A binder at this site must cover a largely β-stranded surface where nonpolar side chains lie among polar and charged ones, next to a short proline and glutamate loop. The target is an ATP synthase F1 complex delta/epsilon subunit N-terminal domain-containing protein, and the binder is a nanobody. Every structure and effect reported here comes from prediction, not measurement.

Target sequence: MHLEIVTPEASLVSGEVESVTVPGANGPFQMLNNHAAIVSTLVKGEVKFLGNPSIAEGYENKLSKDKDGKWVMEINSGTVQMADNKIIVLAD

Starting nanobody: EVQLVESGGGVVQPGGSLRLSCVASRISVRDSVIAWYRQTPGNQRDWLATILGFGVTKYADSVKGRFTVSRDNAKNTVYLQMNSLRPEDTALYYCRDLITNYWGQGTLVTVSS

Structure prediction before any mutation:
């Protein structure tokens, strides 16, 4: 599935991933291939994803990897949209 | 390749309104993230508003309550409705597809008596 992480001002992450976990208002939730269409508000927390997407130049220091090899990006708030195996995270 | 064409700019008095259009080709605005920016001479482009494919919208604090972003999927067009315009809104206005990073050429808005 394809992941786009954007701020309102710029694209930060773009590419293919196997899984995405986002900090939903009722706790973290994971999205995989063929997940039903969803729009959800995100709270302060971590966006985690498994894969090797492209990371925008100059933003590499906003991401880390955990011990399981997943990328981790902290956000203050945001919105996630998923449809047709494409996930767009608008991070604030 | 992707093209974005802005239109609807012009001269308007303070307190007036304008609606800008951003017509896209070779992408679908429904499946993209389109944002509006403005620029005055000698400054960076300032972000104003963003619309996601499912219609979720975000606004900069400086324009919240005065500007509204919307879209018409049948015309493949994103709009910026600007109300209660002020002289400081005078700028060159651009739309941008955040996924492909293509920019339009801009449309000039002048707010003056």
């Amino acid at each position: 599935m394809h992941l786009e992480i954007v701020t309102p001002e710029a694209s930060l992450v773009s590419g293919e991933v196997e899984s995405v976990t986002v900090p939903g208002a009722n706790g973290p939730f994971q999205m995989l291939n063929n997940h039903a269409a969803i729009v959800s508000t995100l709270v302060k927390g971590e966006v985690k994803f498994l894969g090797n997407p492209s990371i925008a130049e100059g933003y590499e220091n906003k991401l880390s990897k955990d011990k399981d090899g997943k990328w981790v990006m902290e956000i203050n708030s945001g919105t996630v949209q998923m449809a047709d195996n494409k996930i767009i995270v608008l991070a604030d | 390749e992707v093209q974005l064409v802005e239109s609807g700019g012009g001269v308007v008095q303070p307190g007036g309104s304008l609606r800008l259009s951003c017509v896209a080709s070779r992408i679908s605005v429904r499946d993209s993230v389109i944002a509006w920016y403005r620029q005055t001479p000698g400054n960076q482009r300032d972000w104003l508003a963003t619309i996601l494919g499912f219609g979720v919208t975000k606004y900069a604090d400086s324009v919240k309550g005065r500007f509204t972003v919307s879209r018409d999927n049948a015309k493949n067009t994103v709009y910026l409705q600007m109300n209660s315009l002020r002289p400081e809104d005078t700028a060159l206005y651009y739309c941008r597809d955040l996924i492909t990073n293509y920019w339009g050429q801009g449309t000039l808005v002048t707010v003056s008596s």

Numbering is sequential along each chain, with no antibody scheme applied. All mutations are in the nanobody and are made on the working design, the best so far. At the start, its CDR2 lies over target Val39, Thr79, Gln81 and Leu90, while framework Tyr37 and Trp47 and CDR3 Arg96 meet the target's Pro8–Glu9 loop.

The first design carries phenylalanine in place of Leu52, lysine in place of Arg96 and valine in place of Ile99. Per the model, these mutations probably impair recognition of the target. The original residues touch target Leu90, the Glu9 backbone and Glu4, respectively. The variant cannot be placed reliably, so the loss has no assignable cause.

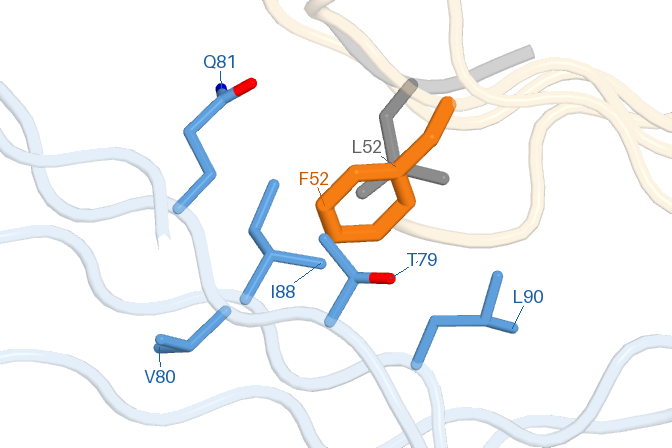
Phenylalanine in place of Leu52 near target Gln81, Ile88 and Leu90, with the old side chain gray, the new one orange and target residues blue. In every panel, a dashed line is a polar contact in that particular model; the text counts only contacts that most of the models share.

With tyrosine in place of Asp31, glutamine in place of Phe54 and asparagine in place of Ile99, the modelled binder is seemingly much weaker. Its position is uncertain. Phe54 in CDR2 normally covers target Ala37, Val39, Gln81 and Ala83, a mostly nonpolar patch that an amide may suit poorly.

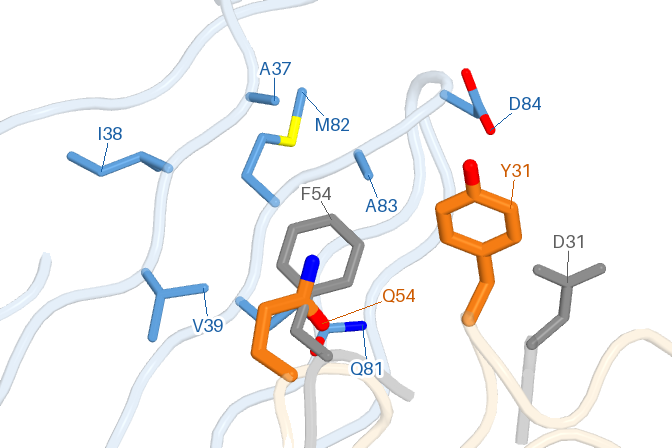
Glutamine in place of Phe54 and tyrosine in place of Asp31, with target Val39, Gln81, Ala83 and Asp84.

Arginine in place of Leu98 and aspartate in place of Ile99 give a large predicted regression, again without a dependable structure. Both mutations put charge into CDR3, and the aspartate may be repelled by target Glu4, against which Ile99 rests.

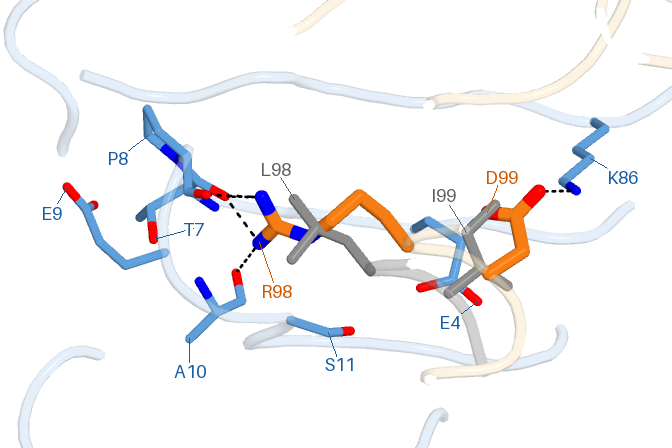
Arginine in place of Leu98 and aspartate in place of Ile99, with target Glu4, Pro8 and Glu9.

Glutamate in place of Asp31 and phenylalanine in place of Leu52 shift computed binding unfavorably. No binding mode is settled. Asp31 in CDR1 only grazes target Lys86, so suspicion falls on a ring crowding the spot beside target Leu90.

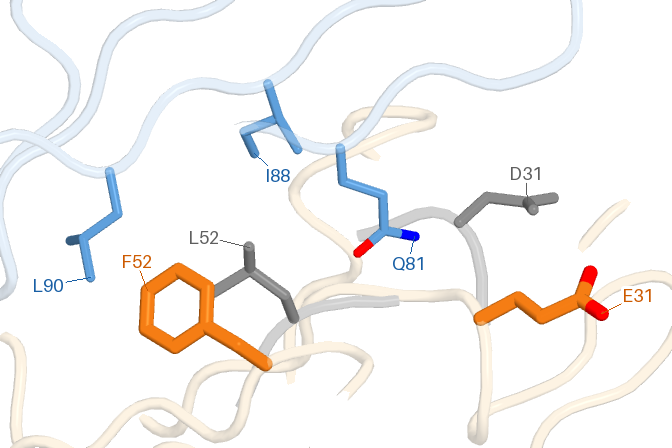
Phenylalanine in place of Leu52 and glutamate in place of Asp31, with target Gln81, Ile88 and Leu90.

Leucine in place of Phe54 and isoleucine in place of Leu98 improve predicted affinity. Leu54 gives up target Ala37 and Ala83 but keeps Val39 and Gln81, including a backbone hydrogen bond to the latter. Where Leu98 only skimmed the surface, Ile98 settles against target Val6, Pro8 and Ala10, plausibly a better nonpolar fit. Binder Leu52 also gains target Gln81. This becomes the working design.

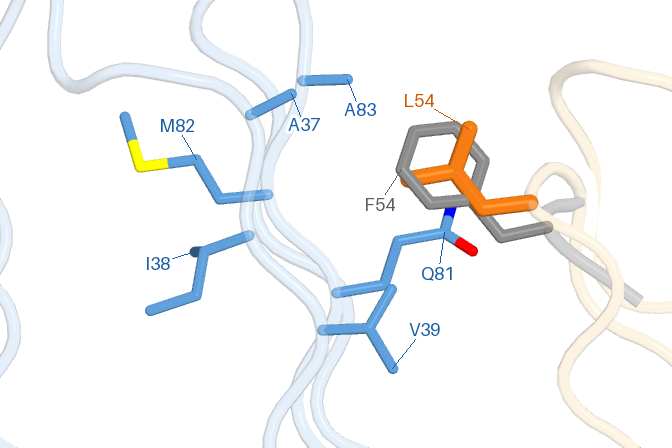
Leucine in place of Phe54, with target Ala37, Val39, Gln81 and Ala83.

Tryptophan in place of Leu52 and leucine in place of Ile98 probably impair recognition severely, according to a model that cannot position the variant with confidence. Leu52 sits among target Gln81, Ile88 and Leu90, where an indole may not fit, and the reversion puts the new CDR3 contacts at risk.

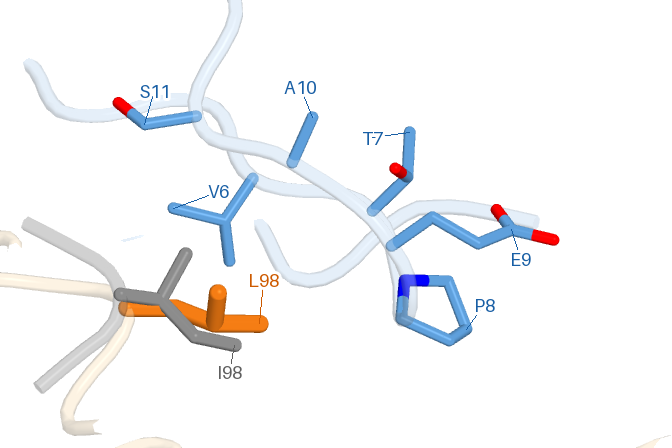
Leucine in place of Ile98, with target Val6, Pro8 and Ala10.

Histidine in place of Asp31 and glutamine in place of Ile98 yield a seemingly weaker binder in the model. His31 hydrogen bonds to target Asp84 and, through backbone, Lys86. Gln98 and Arg96 bond to the backbone of target Thr7 and Pro8, respectively. These gains apparently fail to repay the nonpolar contacts lost with Ile98.

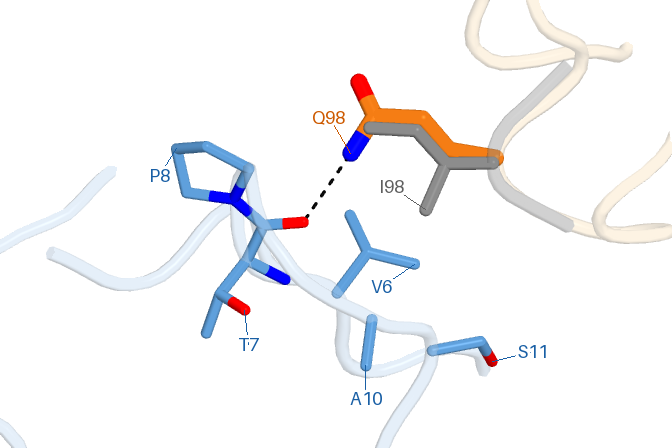
Glutamine in place of Ile98, with target Val6, Thr7, Pro8 and Ala10.

Glycine in place of Val33 and valine in place of Leu54 produce a steep computed regression and no trustworthy arrangement. Glycine removes the CDR1 side chain that touches target Val6 and Ile88, while valine shortens the reach toward Val39 and Gln81. Either could be responsible.

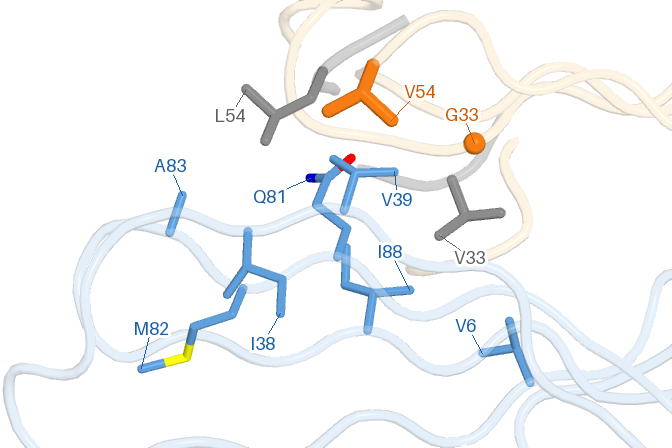
Valine in place of Leu54 and glycine in place of Val33, with target Val6, Val39, Gln81 and Ile88.

Threonine in place of Ile98 and leucine in place of Ile99 move predicted binding unfavorably. Leu99 still meets target Glu4, but Thr98 keeps only Val6, losing Pro8 and Ala10. Threonine branches as isoleucine does, yet is probably too short and polar here.

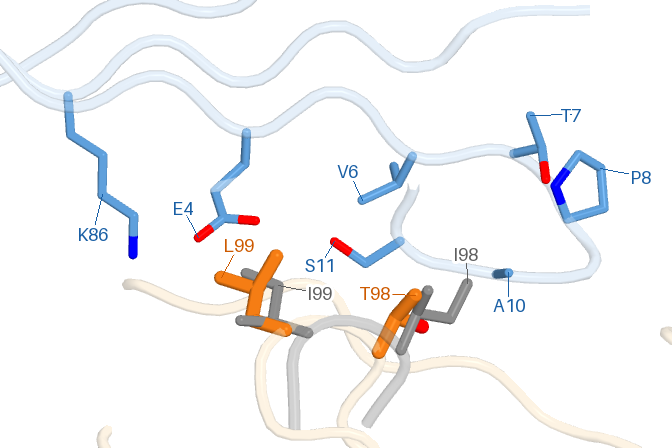
Threonine in place of Ile98 and leucine in place of Ile99, with target Glu4, Val6, Pro8 and Ala10.

Isoleucine in place of Val56 and asparagine in place of Lys58, both in CDR2, weaken expected affinity. Ile56 adds target Gln81 to its contacts with Val39 and Thr79. Lys58 lies across target Leu90 and forms a salt bridge with Asp92, whereas the shorter Asn58 hardly reaches either, the likelier source of the loss.

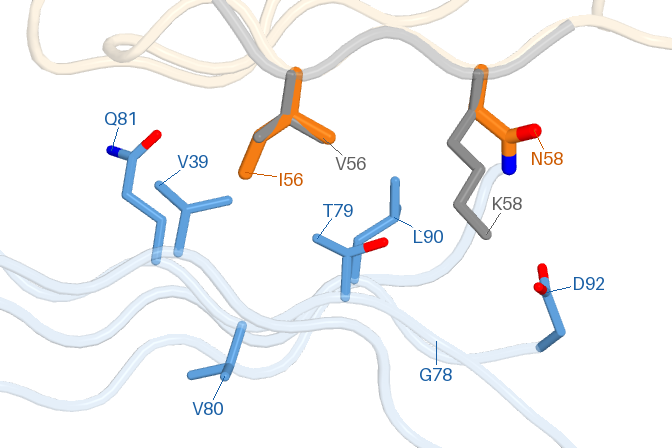
Isoleucine in place of Val56 and asparagine in place of Lys58, with target Val39, Thr79, Leu90 and Asp92.

Leucine in place of Ile98 and serine in place of Thr100 probably impair recognition, as modelled. Neither residue at CDR3 position 100 holds a steady target contact. Leu98 retains target Val6 and Pro8 but misses Ala10, suggesting that shape matters as well as hydrophobicity.

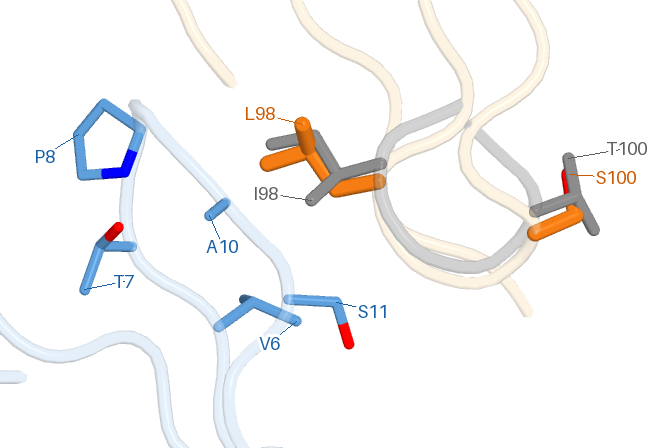
Leucine in place of Ile98 and serine in place of Thr100, with target Val6, Pro8 and Ala10.

With lysine in place of Leu54 and leucine in place of Ile98, the predicted binder is far weaker. Lys54 keeps target Val39 but loses Gln81, as does binder Leu52, and Leu98 only brushes target Val6. The fall exceeds that of the preceding design, which also has Leu98, implicating charge on this mostly nonpolar patch.

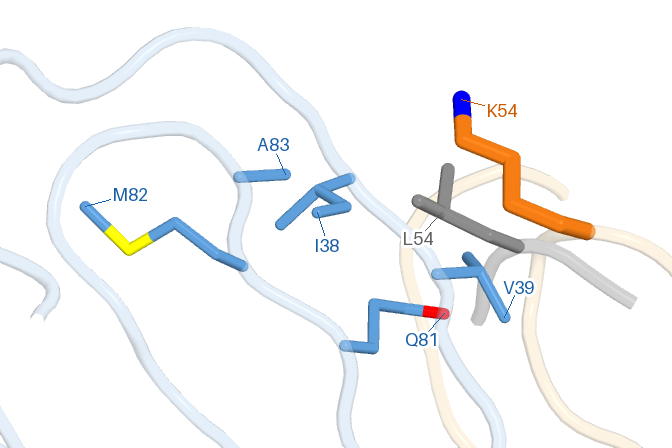
Lysine in place of Leu54, with target Val39, Gln81 and Ala83.

Methionine in place of Ile34 and isoleucine in place of Val56 leave the prediction essentially unchanged. CDR1 position 34 has no lasting target contact, and Ile56 touches target Val39 and Thr79 as valine does. Binder Lys58 gains a hydrogen bond to target Thr79, while Ile98 loses Pro8. This tolerance supports blaming Asn58 earlier. Neither mutation is kept.

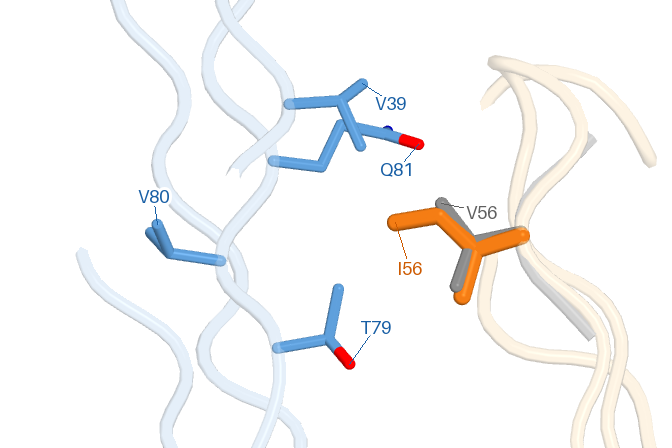
Isoleucine in place of Val56, with target Val39, Thr79 and Gln81.

Threonine in place of Leu52 and serine in place of Thr100 shift computed binding favorably. Thr52 gives up target Ile88, still touches Gln81 and Leu90, and adds a hydrogen bond to Gln81. That bond may explain the gain, since Ser100 makes no stable contact. Meanwhile, Leu54 loses target Val39 and its backbone bond to Gln81, and Ile98 loses Pro8. Both mutations enter the working design.

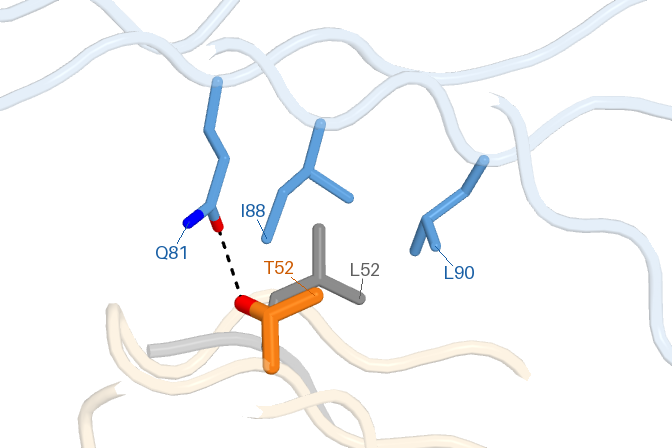
Threonine in place of Leu52, with target Gln81, Ile88 and Leu90.

Valine in place of Thr50, valine in place of Thr52 and tryptophan in place of Lys58 leave predicted affinity about as it is. In CDR2, Val50 newly touches target Leu90, and Val52 meets Ile88 and Leu90 but cannot hydrogen bond to Gln81. Trp58 trades the salt bridge for contact with target Gly78, Leu90, Ala91 and Asp92 and a hydrogen bond to Thr79. Leu54 and Ile98 recover their lost contacts, while Val56 loses target Val39. Gains and losses may cancel, and the working design stands.

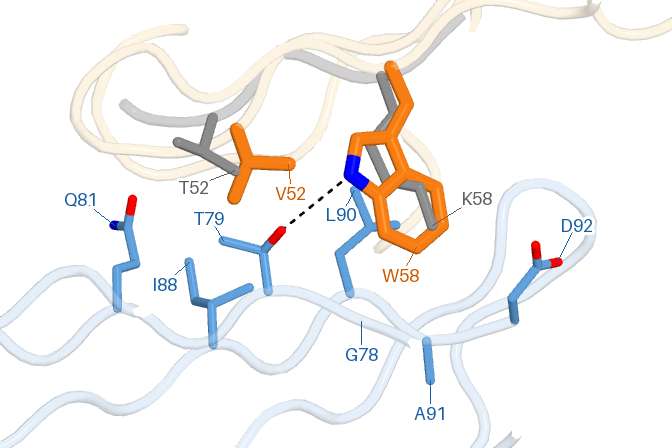
Tryptophan in place of Lys58 and valine in place of Thr52, with target Thr79, Gln81, Leu90 and Asp92.

Valine in place of Thr50, phenylalanine in place of Leu54 and tryptophan in place of Lys58 probably enhance recognition, per the model. Val50 only grazes target Leu90. Phe54 covers target Val39, Gln81 and Ala83, where leucine met only Gln81, and Trp58 spreads over Pro8, Gly78, Leu90, Ala91 and Asp92. Ile98 regains target Pro8, though Val56 loses Val39. The advantage over the preceding design lies in Phe54, the retained Thr52 with its hydrogen bond, or both. All three mutations are carried forward.

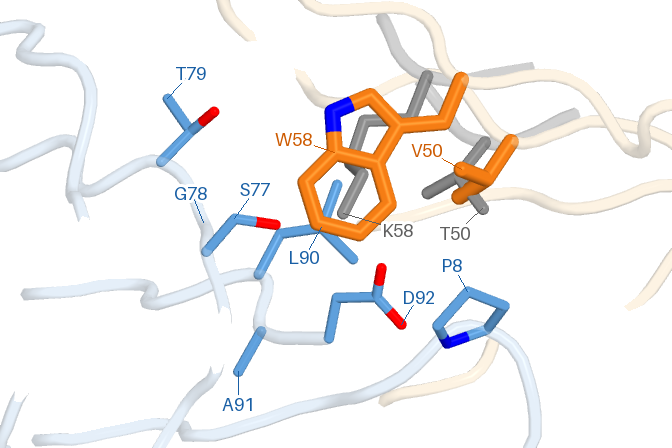
Tryptophan in place of Lys58 and valine in place of Thr50, with target Pro8, Gly78, Leu90 and Asp92.

Leucine in place of Thr52, isoleucine in place of Val56 and lysine in place of Trp58 give a seemingly weaker modelled binder. Leu52 touches target Leu90, Ile56 adds Val39, Lys58 restores the Asp92 salt bridge, and binder Gly53 and Phe54 gain backbone bonds to target Gln81. Together these apparently fall short of the threonine's hydrogen bond and the indole's broad coverage.

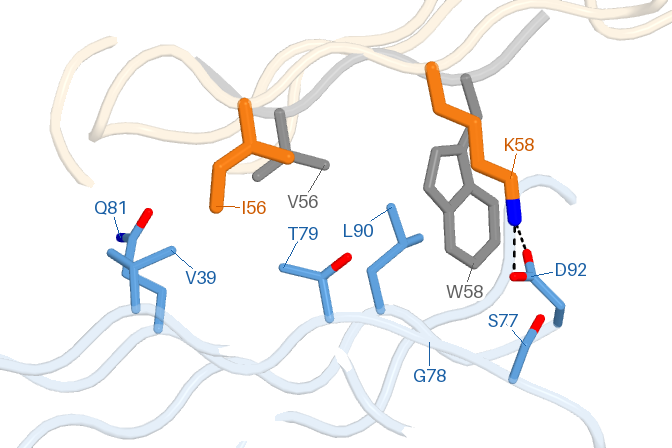
Lysine in place of Trp58 and isoleucine in place of Val56, with target Val39, Thr79, Leu90 and Asp92.

Methionine in place of Asp31 and threonine in place of Phe54 cause a large predicted regression. Met31 remains peripheral, like the aspartate, and Thr54 keeps target Val39 and Gln81 but loses Ala83. Reduced nonpolar coverage may contribute, although the contacts do not account for so large a fall.

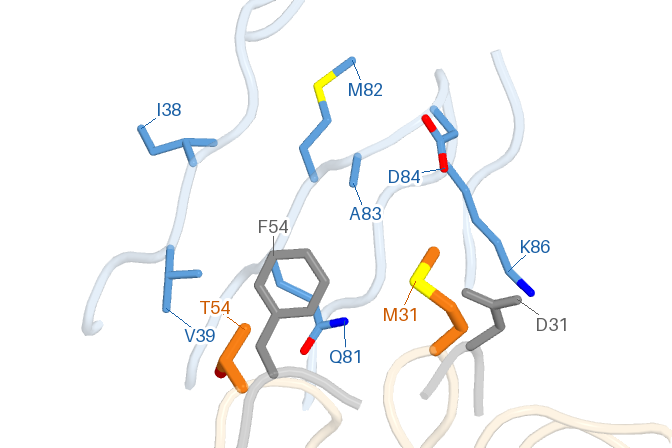
Threonine in place of Phe54 and methionine in place of Asp31, with target Val39, Gln81, Ala83 and Lys86.

The best design overall carries Val50, Thr52, Trp58, Ile98 and Ser100, with Phe54 restored. It is predicted to bind far better than the start, with moderate confidence in its interface.

Final nanobody: EVQLVESGGGVVQPGGSLRLSCVASRISVRDSVIAWYRQTPGNQRDWLAVITGFGVTWYADSVKGRFTVSRDNAKNTVYLQMNSLRPEDTALYYCRDIISNYWGQGTLVTVSS

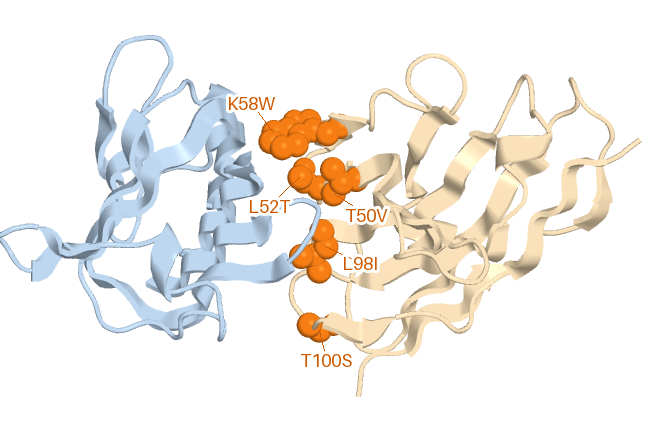
The final complex, target pale blue and nanobody pale orange, with side chains that differ from the start as orange spheres.

For this target, the predictions favor nonpolar coverage with a few well-placed hydrogen bonds, although no mutation is tested alone. In the binder's CDR2, they favor threonine at 52 to bond with target Gln81, phenylalanine or leucine at 54 over the patch around Val39, and valine or isoleucine at 56 against Thr79. Position 58 suits a large side chain reaching target Leu90 and Asp92, with tryptophan in the best design and lysine workable. In CDR3, isoleucine at 98 best fits target Val6, Pro8 and Ala10.

The best design also retains binder Val33 against target Val6 and Ile88, Ile99 against Glu4, and Tyr37, Trp47 and Arg96 at the Pro8–Glu9 loop. The predictions disfavor designs with aromatic rings at 52, short or polar residues at 54, asparagine at 58, polar or charged residues at 98 or 99, or glycine at 33.